# Tuning a nanobody against ThiS

A glycine ends the chain of the sulfur carrier protein ThiS, at the tip of a tail that runs out from the site studied here. The target was a ThiS from Bacteroidota, and the binder was a nanobody. All structures and binding effects below were inferred by computation, and none was observed.

Target: MNITINSKFLELPSNATLSQAILLHIGESAKGLAVALNAEVIPKANWDTQILYPNDQILIIKATQGG

Starting nanobody: QVQLVESGGGLVQPGGSLRLSCAASGSFSKNSVVGWYRQAPGKQRELVAHINSKGSTGYADSVKGRFTISRDNAKNTVYLQMNSLKPEDTAVYYCNEFALLGDDDDDDDLKAYMSWGQGTQVTVSS

Predicted complex (target, then binder):
Amino acid sequence: MNITINSKFLELPSNATLSQAILLHIGESAKGLAVALNAEVIPKANWDTQILYPNDQILIIKATQGG
Amino acid sequence: QVQLVESGGGLVQPGGSLRLSCAASGSFSKNSVVGWYRQAPGKQRELVAHINSKGSTGYADSVKGRFTISRDNAKNTVYLQMNSLKPEDTAVYYCNEFALLGDDDDDDDLKAYMSWGQGTQVTVSS
Repeated sequence: MNITINSKFLELPSNATLSQAILLHIGESAKGLAVALNAEVIPKANWDTQILYPNDQILIIKATQGG
Repeated sequence: QVQLVESGGGLVQPGGSLRLSCAASGSFSKNSVVGWYRQAPGKQRELVAHINSKGSTGYADSVKGRFTISRDNAKNTVYLQMNSLKPEDTAVYYCNEFALLGDDDDDDDLKAYMSWGQGTQVTVSS
């Protein structure tokens, strides 16, 4: 299935979770992040259980280093 | 949290242009993304365009090359220039700030918020 993270397409298996999409996009670390799915903030405790569907829109923001 | 007010919506012919404005009551957060979303009747709200505090932008495929998001930090305002409008662009357009509550990049559960404007109607019809 096809989804977007920060308006860039990402292909995922069916029934992929939000946690899996985040890991694929940013690699190993999830620290300093906030994530919204379809205009709704998803707390980190829910990333592992949040199932993704085709055309889901994800925004990820990270705290700015050296600001 | 800032308050957001959209303006610039209206009725326009196919092929026409509109410029939407999102005025904030204060500075946008440095750790945020300002976005334009739209919602047509009976449809899910969708992200159209977004811009971060460093000016990096992104667009939904359906609007790439036609819409441009920009920001004026001196006026605390984000704009959406909409060109080559089509009937399928008809929707209520919402401005949103998606922001972190902290700035610690080693926190593994940062809290965040979304602030929404009231929306402005865009209608593309002959």

Numbering runs sequentially along each chain, without an antibody numbering scheme. In the starting model, the binder's F98 lay across target strand residues A34, V35, A36, V41, L59 and I61. Binder H50 hydrogen-bonded to target S7, while CDR1 and the aspartate-rich CDR3 reached the tail. Each mutant was built on, and compared with, the best design so far, called the template.

## 1. Positions 31 and 98

When N to G at position 31 and F to W at position 98 were put into the binder, predicted affinity fell sharply. N31 had hydrogen-bonded to target T64, and F98 had covered the hydrophobic strands. The mutant could not be placed confidently on the target. Glycine lacks a hydrogen-bonding side chain and tryptophan may have been too bulky, but neither was tested alone.

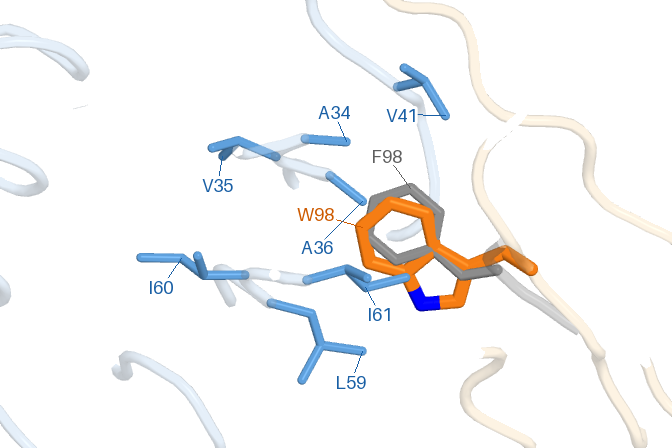
F to W at position 98 beside target A34, V41, L59 and I61, with the old side chain gray, the new one orange and target residues blue. Throughout, dashed lines are the polar contacts of just the one model drawn; some don't hold up in repeat predictions, and the text doesn't count them.

## 2. Positions 100 and 113

Predicted binding after L to K at position 100 and Y to H at position 113 was greatly reduced. L100 had rested against target A34, I61, K62 and A63, whereas Y113 only grazed V41. Neither replacement kept a stable contact, the binder shifted, and its M114 left target V41. A charge in that largely nonpolar spot is a plausible cause, though the histidine may have contributed.

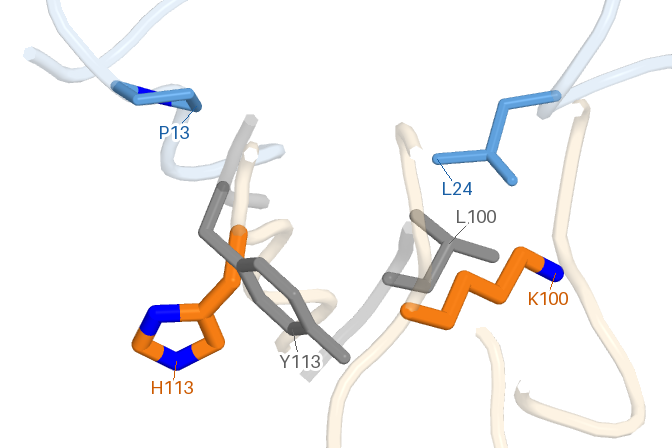
L to K at position 100 and Y to H at position 113, with the old binder overlaid on the new pose, near target P13 and L24.

## 3. Position 31

N to L at position 31, placed in the template, shifted predicted binding unfavorably. Leucine merely brushed target I61 and A63 and could not replace asparagine's hydrogen bonds to T64. Binder L110 gained contact with target L33, but binder D105 no longer lay against Q65. This CDR1 position seemed to need a polar group facing the tail.

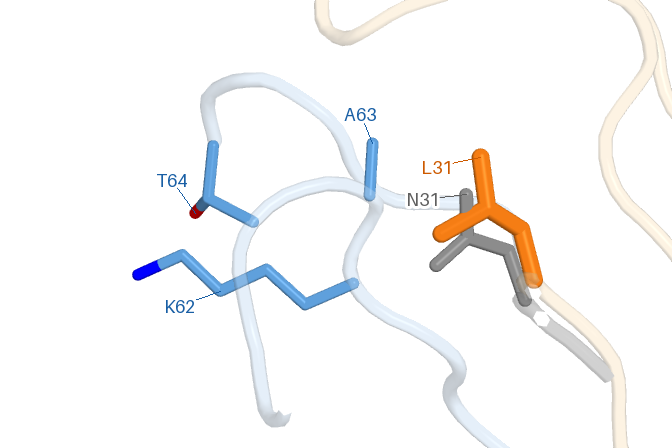
N to L at position 31, beside target K62, A63 and T64.

## 4. Position 100

With the binder carrying L to A at position 100, its predicted affinity rose. Alanine gave up leucine's close fit against target A34 and I61 to A63, only skimming A34 and I61. However, binder L110 now reached target L33, and binder A112 reached V41. A smaller side chain may have let the rest of CDR3 settle closer. This mutant became the template.

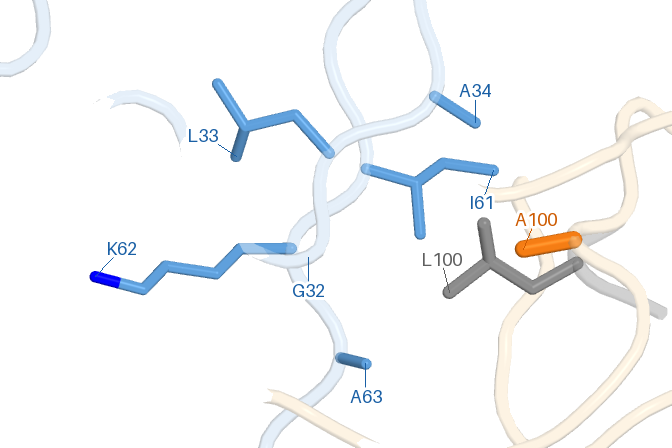
L to A at position 100, among target A34, I61, K62 and A63.

## 5. Positions 59, 103 and 114

The next mutant combined Y to N at position 59, D to S at position 103 and M to G at position 114; modelled binding was much diminished. Positions 59 and 103 were peripheral before and after. M114, though, had leaned on target A39, a contact glycine lost, and binder A112 slipped off V41. New contacts from binder A100 and D107 did not compensate. Losing methionine's hydrophobic surface is the likeliest explanation, although it was not isolated.

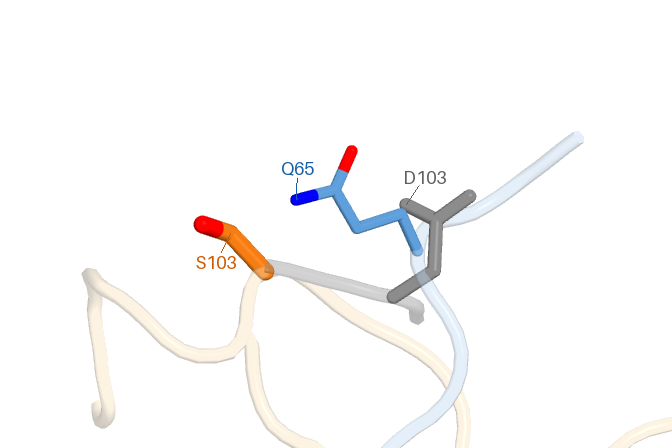
D to S at position 103, near target Q65.

## 6. Positions 30, 99 and 106

When K to S at position 30, A to Y at position 99 and D to W at position 106 went in, predicted affinity held. Position 30 traded a faint touch on target Q65 for one on G67, tyrosine grazed I61 just as alanine had, and tryptophan lost aspartate's slight contact with target K31. Neither large ring found a surface to cover, and the template was kept.

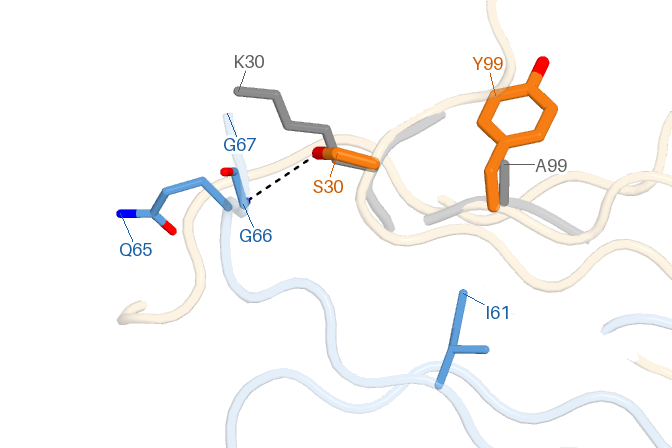
K to S at position 30 and A to Y at position 99, with target I61, Q65, G66 and G67.

## 7. Positions 101 and 104

Computed binding after L to D at position 101 and D to S at position 104 was essentially unchanged. Position 101 stayed clear of the target, and serine, unlike the aspartate it replaced, just reached target K31 and Q65. Binder D107 added a hydrogen bond to the backbone of target G32, without evident benefit. Neither mutation was retained.

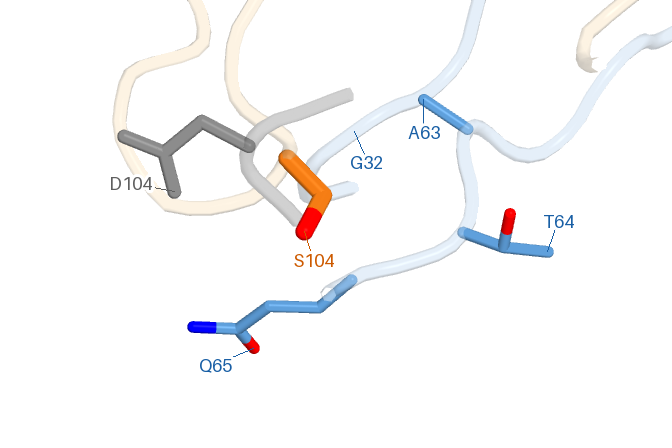
D to S at position 104, near target G32, A63, T64 and Q65.

## 8. Positions 31 and 102

N to D at position 31 and G to Y at position 102, placed in the template, shifted predicted binding favorably. In this template N31 only brushed target I61 and A63; aspartate restored a hydrogen bond to T64. G102 had made no lasting contact, but tyrosine lay along target A63, T64 and Q65, and its backbone hydrogen-bonded to those of T64 and G66. Either or both may have helped secure the tail, and both were carried forward.

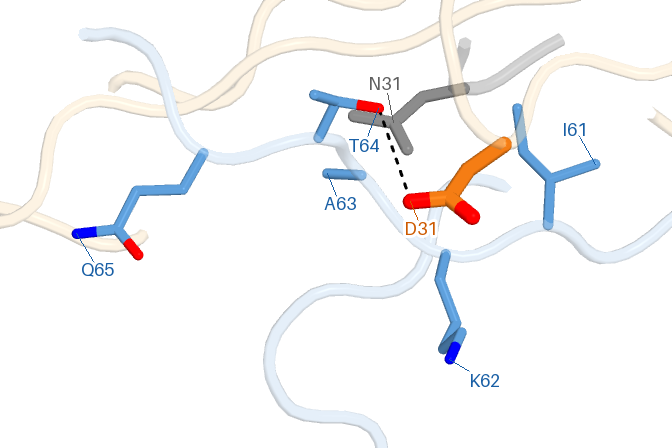
N to D at position 31, beside target I61 to Q65.

## 9. Positions 101, 104 and 110

With L to D at position 101, D to Y at position 104 and L to P at position 110, the binder's expected affinity rose. Aspartate surrendered leucine's contact with target T64, while Y104 settled against Q65, which D104 had only skimmed. Position 110 moved from target A34 to G32 and L33, keeping A63. In CDR1, K30 gained a hydrogen bond to the backbone of target T64 and contact with G67, and D31 reached K62. Proline may have stiffened CDR3, but credit cannot be divided. All three mutations entered the template.

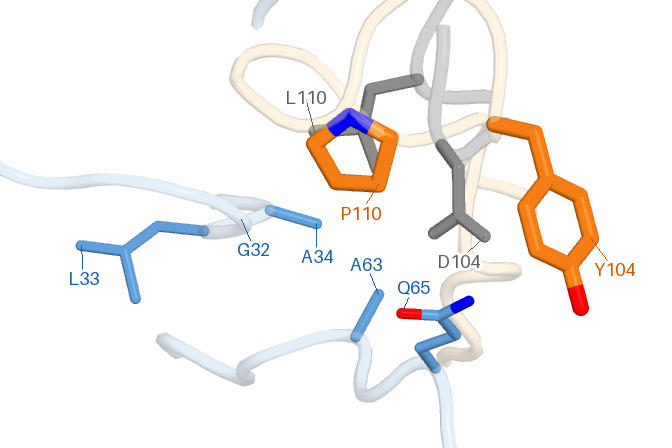
L to P at position 110 and D to Y at position 104, with target G32, L33, A34, A63 and Q65.

## 10. Position 112

This mutant carried A to V at position 112; predicted binding was preserved. Valine fitted against target A34 and V41, which alanine had scarcely reached, and binder D107 drew against target K31. The contacts do not explain why this closer fit brought no gain. Alanine stayed.

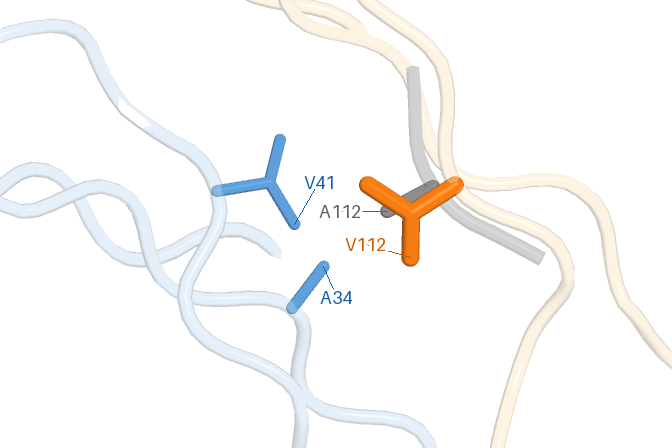
A to V at position 112, beside target A34 and V41.

## 11. Position 109

When D to H at position 109 was introduced, predicted affinity fell. Aspartate had only grazed target K44, whereas histidine lay against target K31, K44 and W47 and hydrogen-bonded to the backbone of L33. The added contact therefore did not account for the result. Removing a negative charge near these lysines may have cost more than the ring supplied.

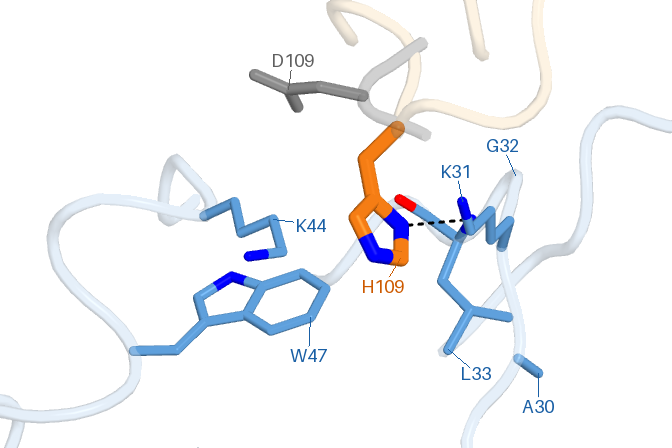
D to H at position 109, among target K31, L33, K44 and W47.

## 12. Positions 58 and 98

Modelled binding after G to L at position 58 and F to G at position 98 was severely reduced. G58 had sat lightly by target S7, while F98 spanned the hydrophobic strands. No reliable arrangement of the complex emerged. Removing the ring probably emptied the core of the interface. As in the first mutant, though, a second mutation accompanied the loss of phenylalanine.

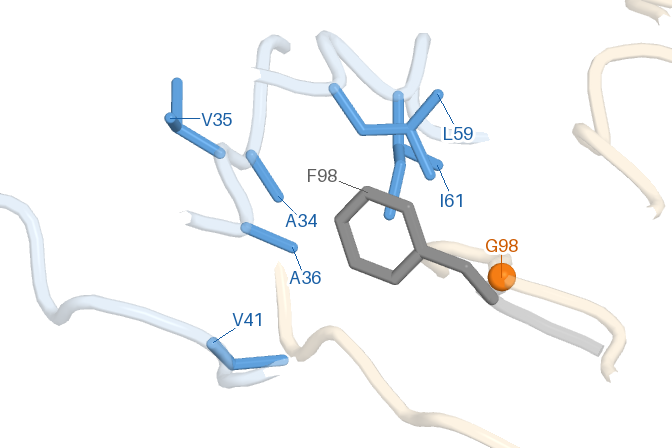
F to G at position 98, facing target A34, V35, A36, V41, L59 and I61.

## 13. Position 54

K to G at position 54, placed in the template, left predicted binding about where it was. This CDR2 position did not engage the target with either residue, which probably explains the tolerance. Binder P110 picked up target A34, but the template remained as before.

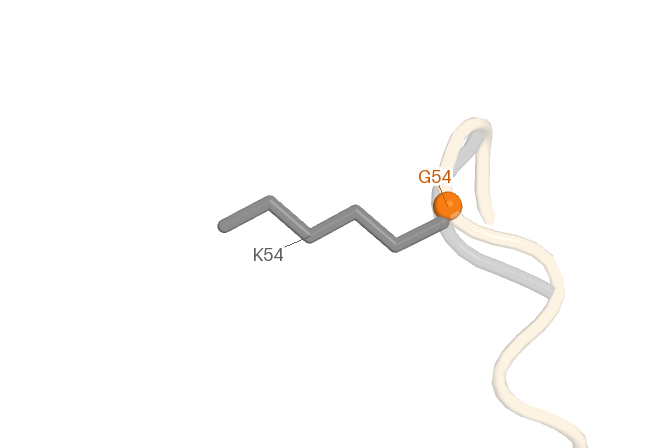
K to G at position 54, with no target residue close enough to be drawn.

## 14. Position 108

With the binder carrying D to T at position 108, its computed affinity fell. D108 had nestled against target K31 and K44, forming a salt bridge with K44. Neutral threonine only brushed K31 and G32. Binder D107 also lost its salt bridge to target K31, and binder Y102 and Y104 loosened from T64 and Q65. The charge pair apparently helped position much of the loop.

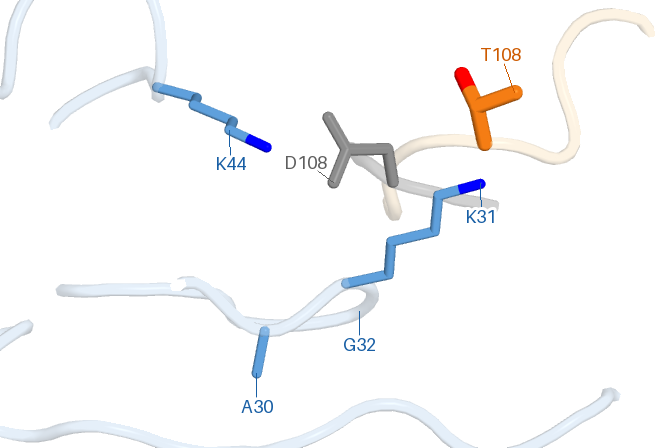
D to T at position 108, near target K31, G32 and K44.

## 15. Positions 31, 107 and 110

This mutant combined D to I at position 31, D to E at position 107 and P to L at position 110; predicted binding was diminished. Isoleucine kept contact with target A63 but lost the hydrogen bonds to T64, and neighboring K30 also let go of T64 and G67. Glutamate, despite its charge, lost the salt bridge to target K31 and the backbone bond to G32. Leucine retained proline's contacts and added target A34, while binder A112 regained V41. The polar losses seem the likelier cause, echoing leucine at position 31.

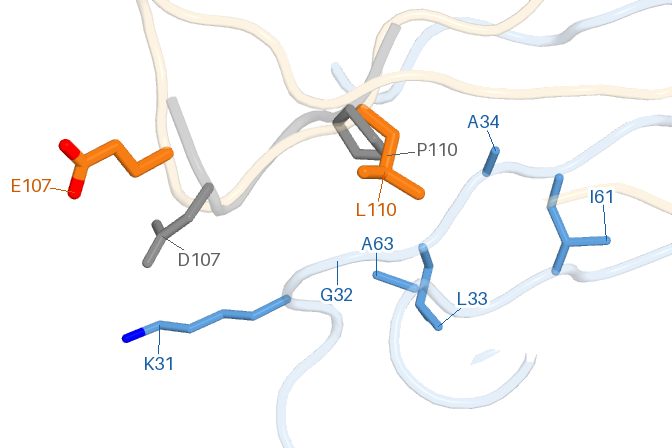
P to L at position 110 and D to E at position 107, with target K31, G32, L33, A34 and A63.

## 16. Position 113

When Y to F at position 113 went into the binder, predicted affinity held. Both rings only skimmed target V41, so the hydroxyl apparently contributed little. Tyrosine was kept.

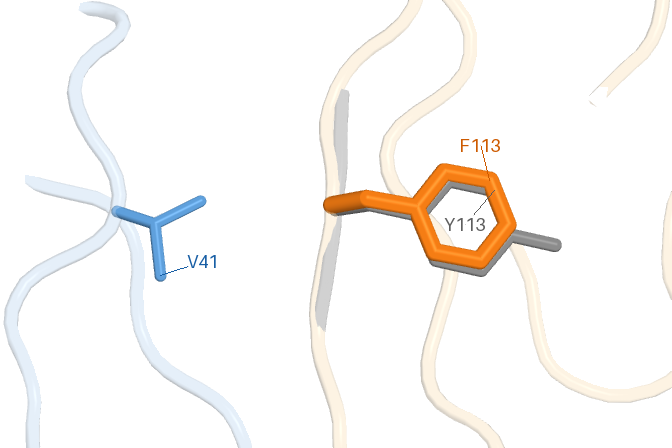
Y to F at position 113, near target V41.

## What this target wants

The best design was the ninth mutant, predicted to bind far better than the start, with a confidently modelled interface. It had acquired D31, A100, D101, Y102, Y104 and P110.

Final nanobody: QVQLVESGGGLVQPGGSLRLSCAASGSFSKDSVVGWYRQAPGKQRELVAHINSKGSTGYADSVKGRFTISRDNAKNTVYLQMNSLKPEDTAVYYCNEFAADYDYDDDDDPKAYMSWGQGTQVTVSS

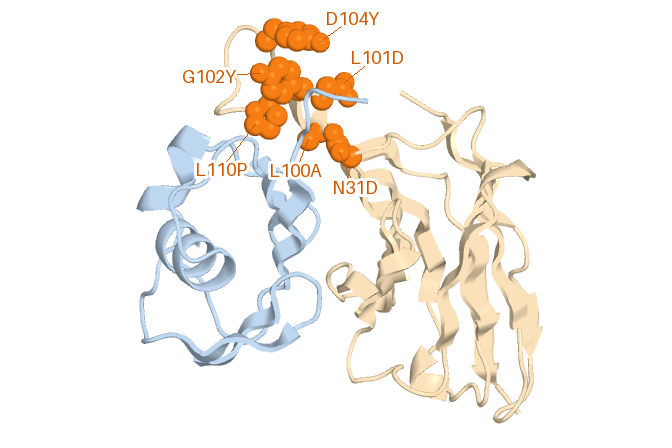
The final complex, with the target pale blue, the binder pale orange and side chains differing from the start as orange spheres.

On the target's strands, the predictions favored hydrophobic cover of moderate size: binder F98 over A34, V41, L59 and I61, a small alanine at position 100, and M114 against A39 and V41. Binder V33, Y37, L47 and W116 surrounded this core, with H50 hydrogen-bonding to target N6 and S7.

Along the tail, they favored hydrogen bonds from binder D31 and K30 to target T64, with tyrosines at positions 102 and 104 lying against A63 to Q65, although these gains came in combination. At target K31 and K44, they favored aspartates at binder positions 107 to 109, followed by proline at 110.

The predictions argued against hydrophobic residues at binder position 31 and against removing the charge at 108 or 109. Less certainly, they disfavored replacing F98, putting lysine at 100 or stripping the side chain from 114. Extra contact alone, as at positions 109 and 112, did not raise predicted affinity.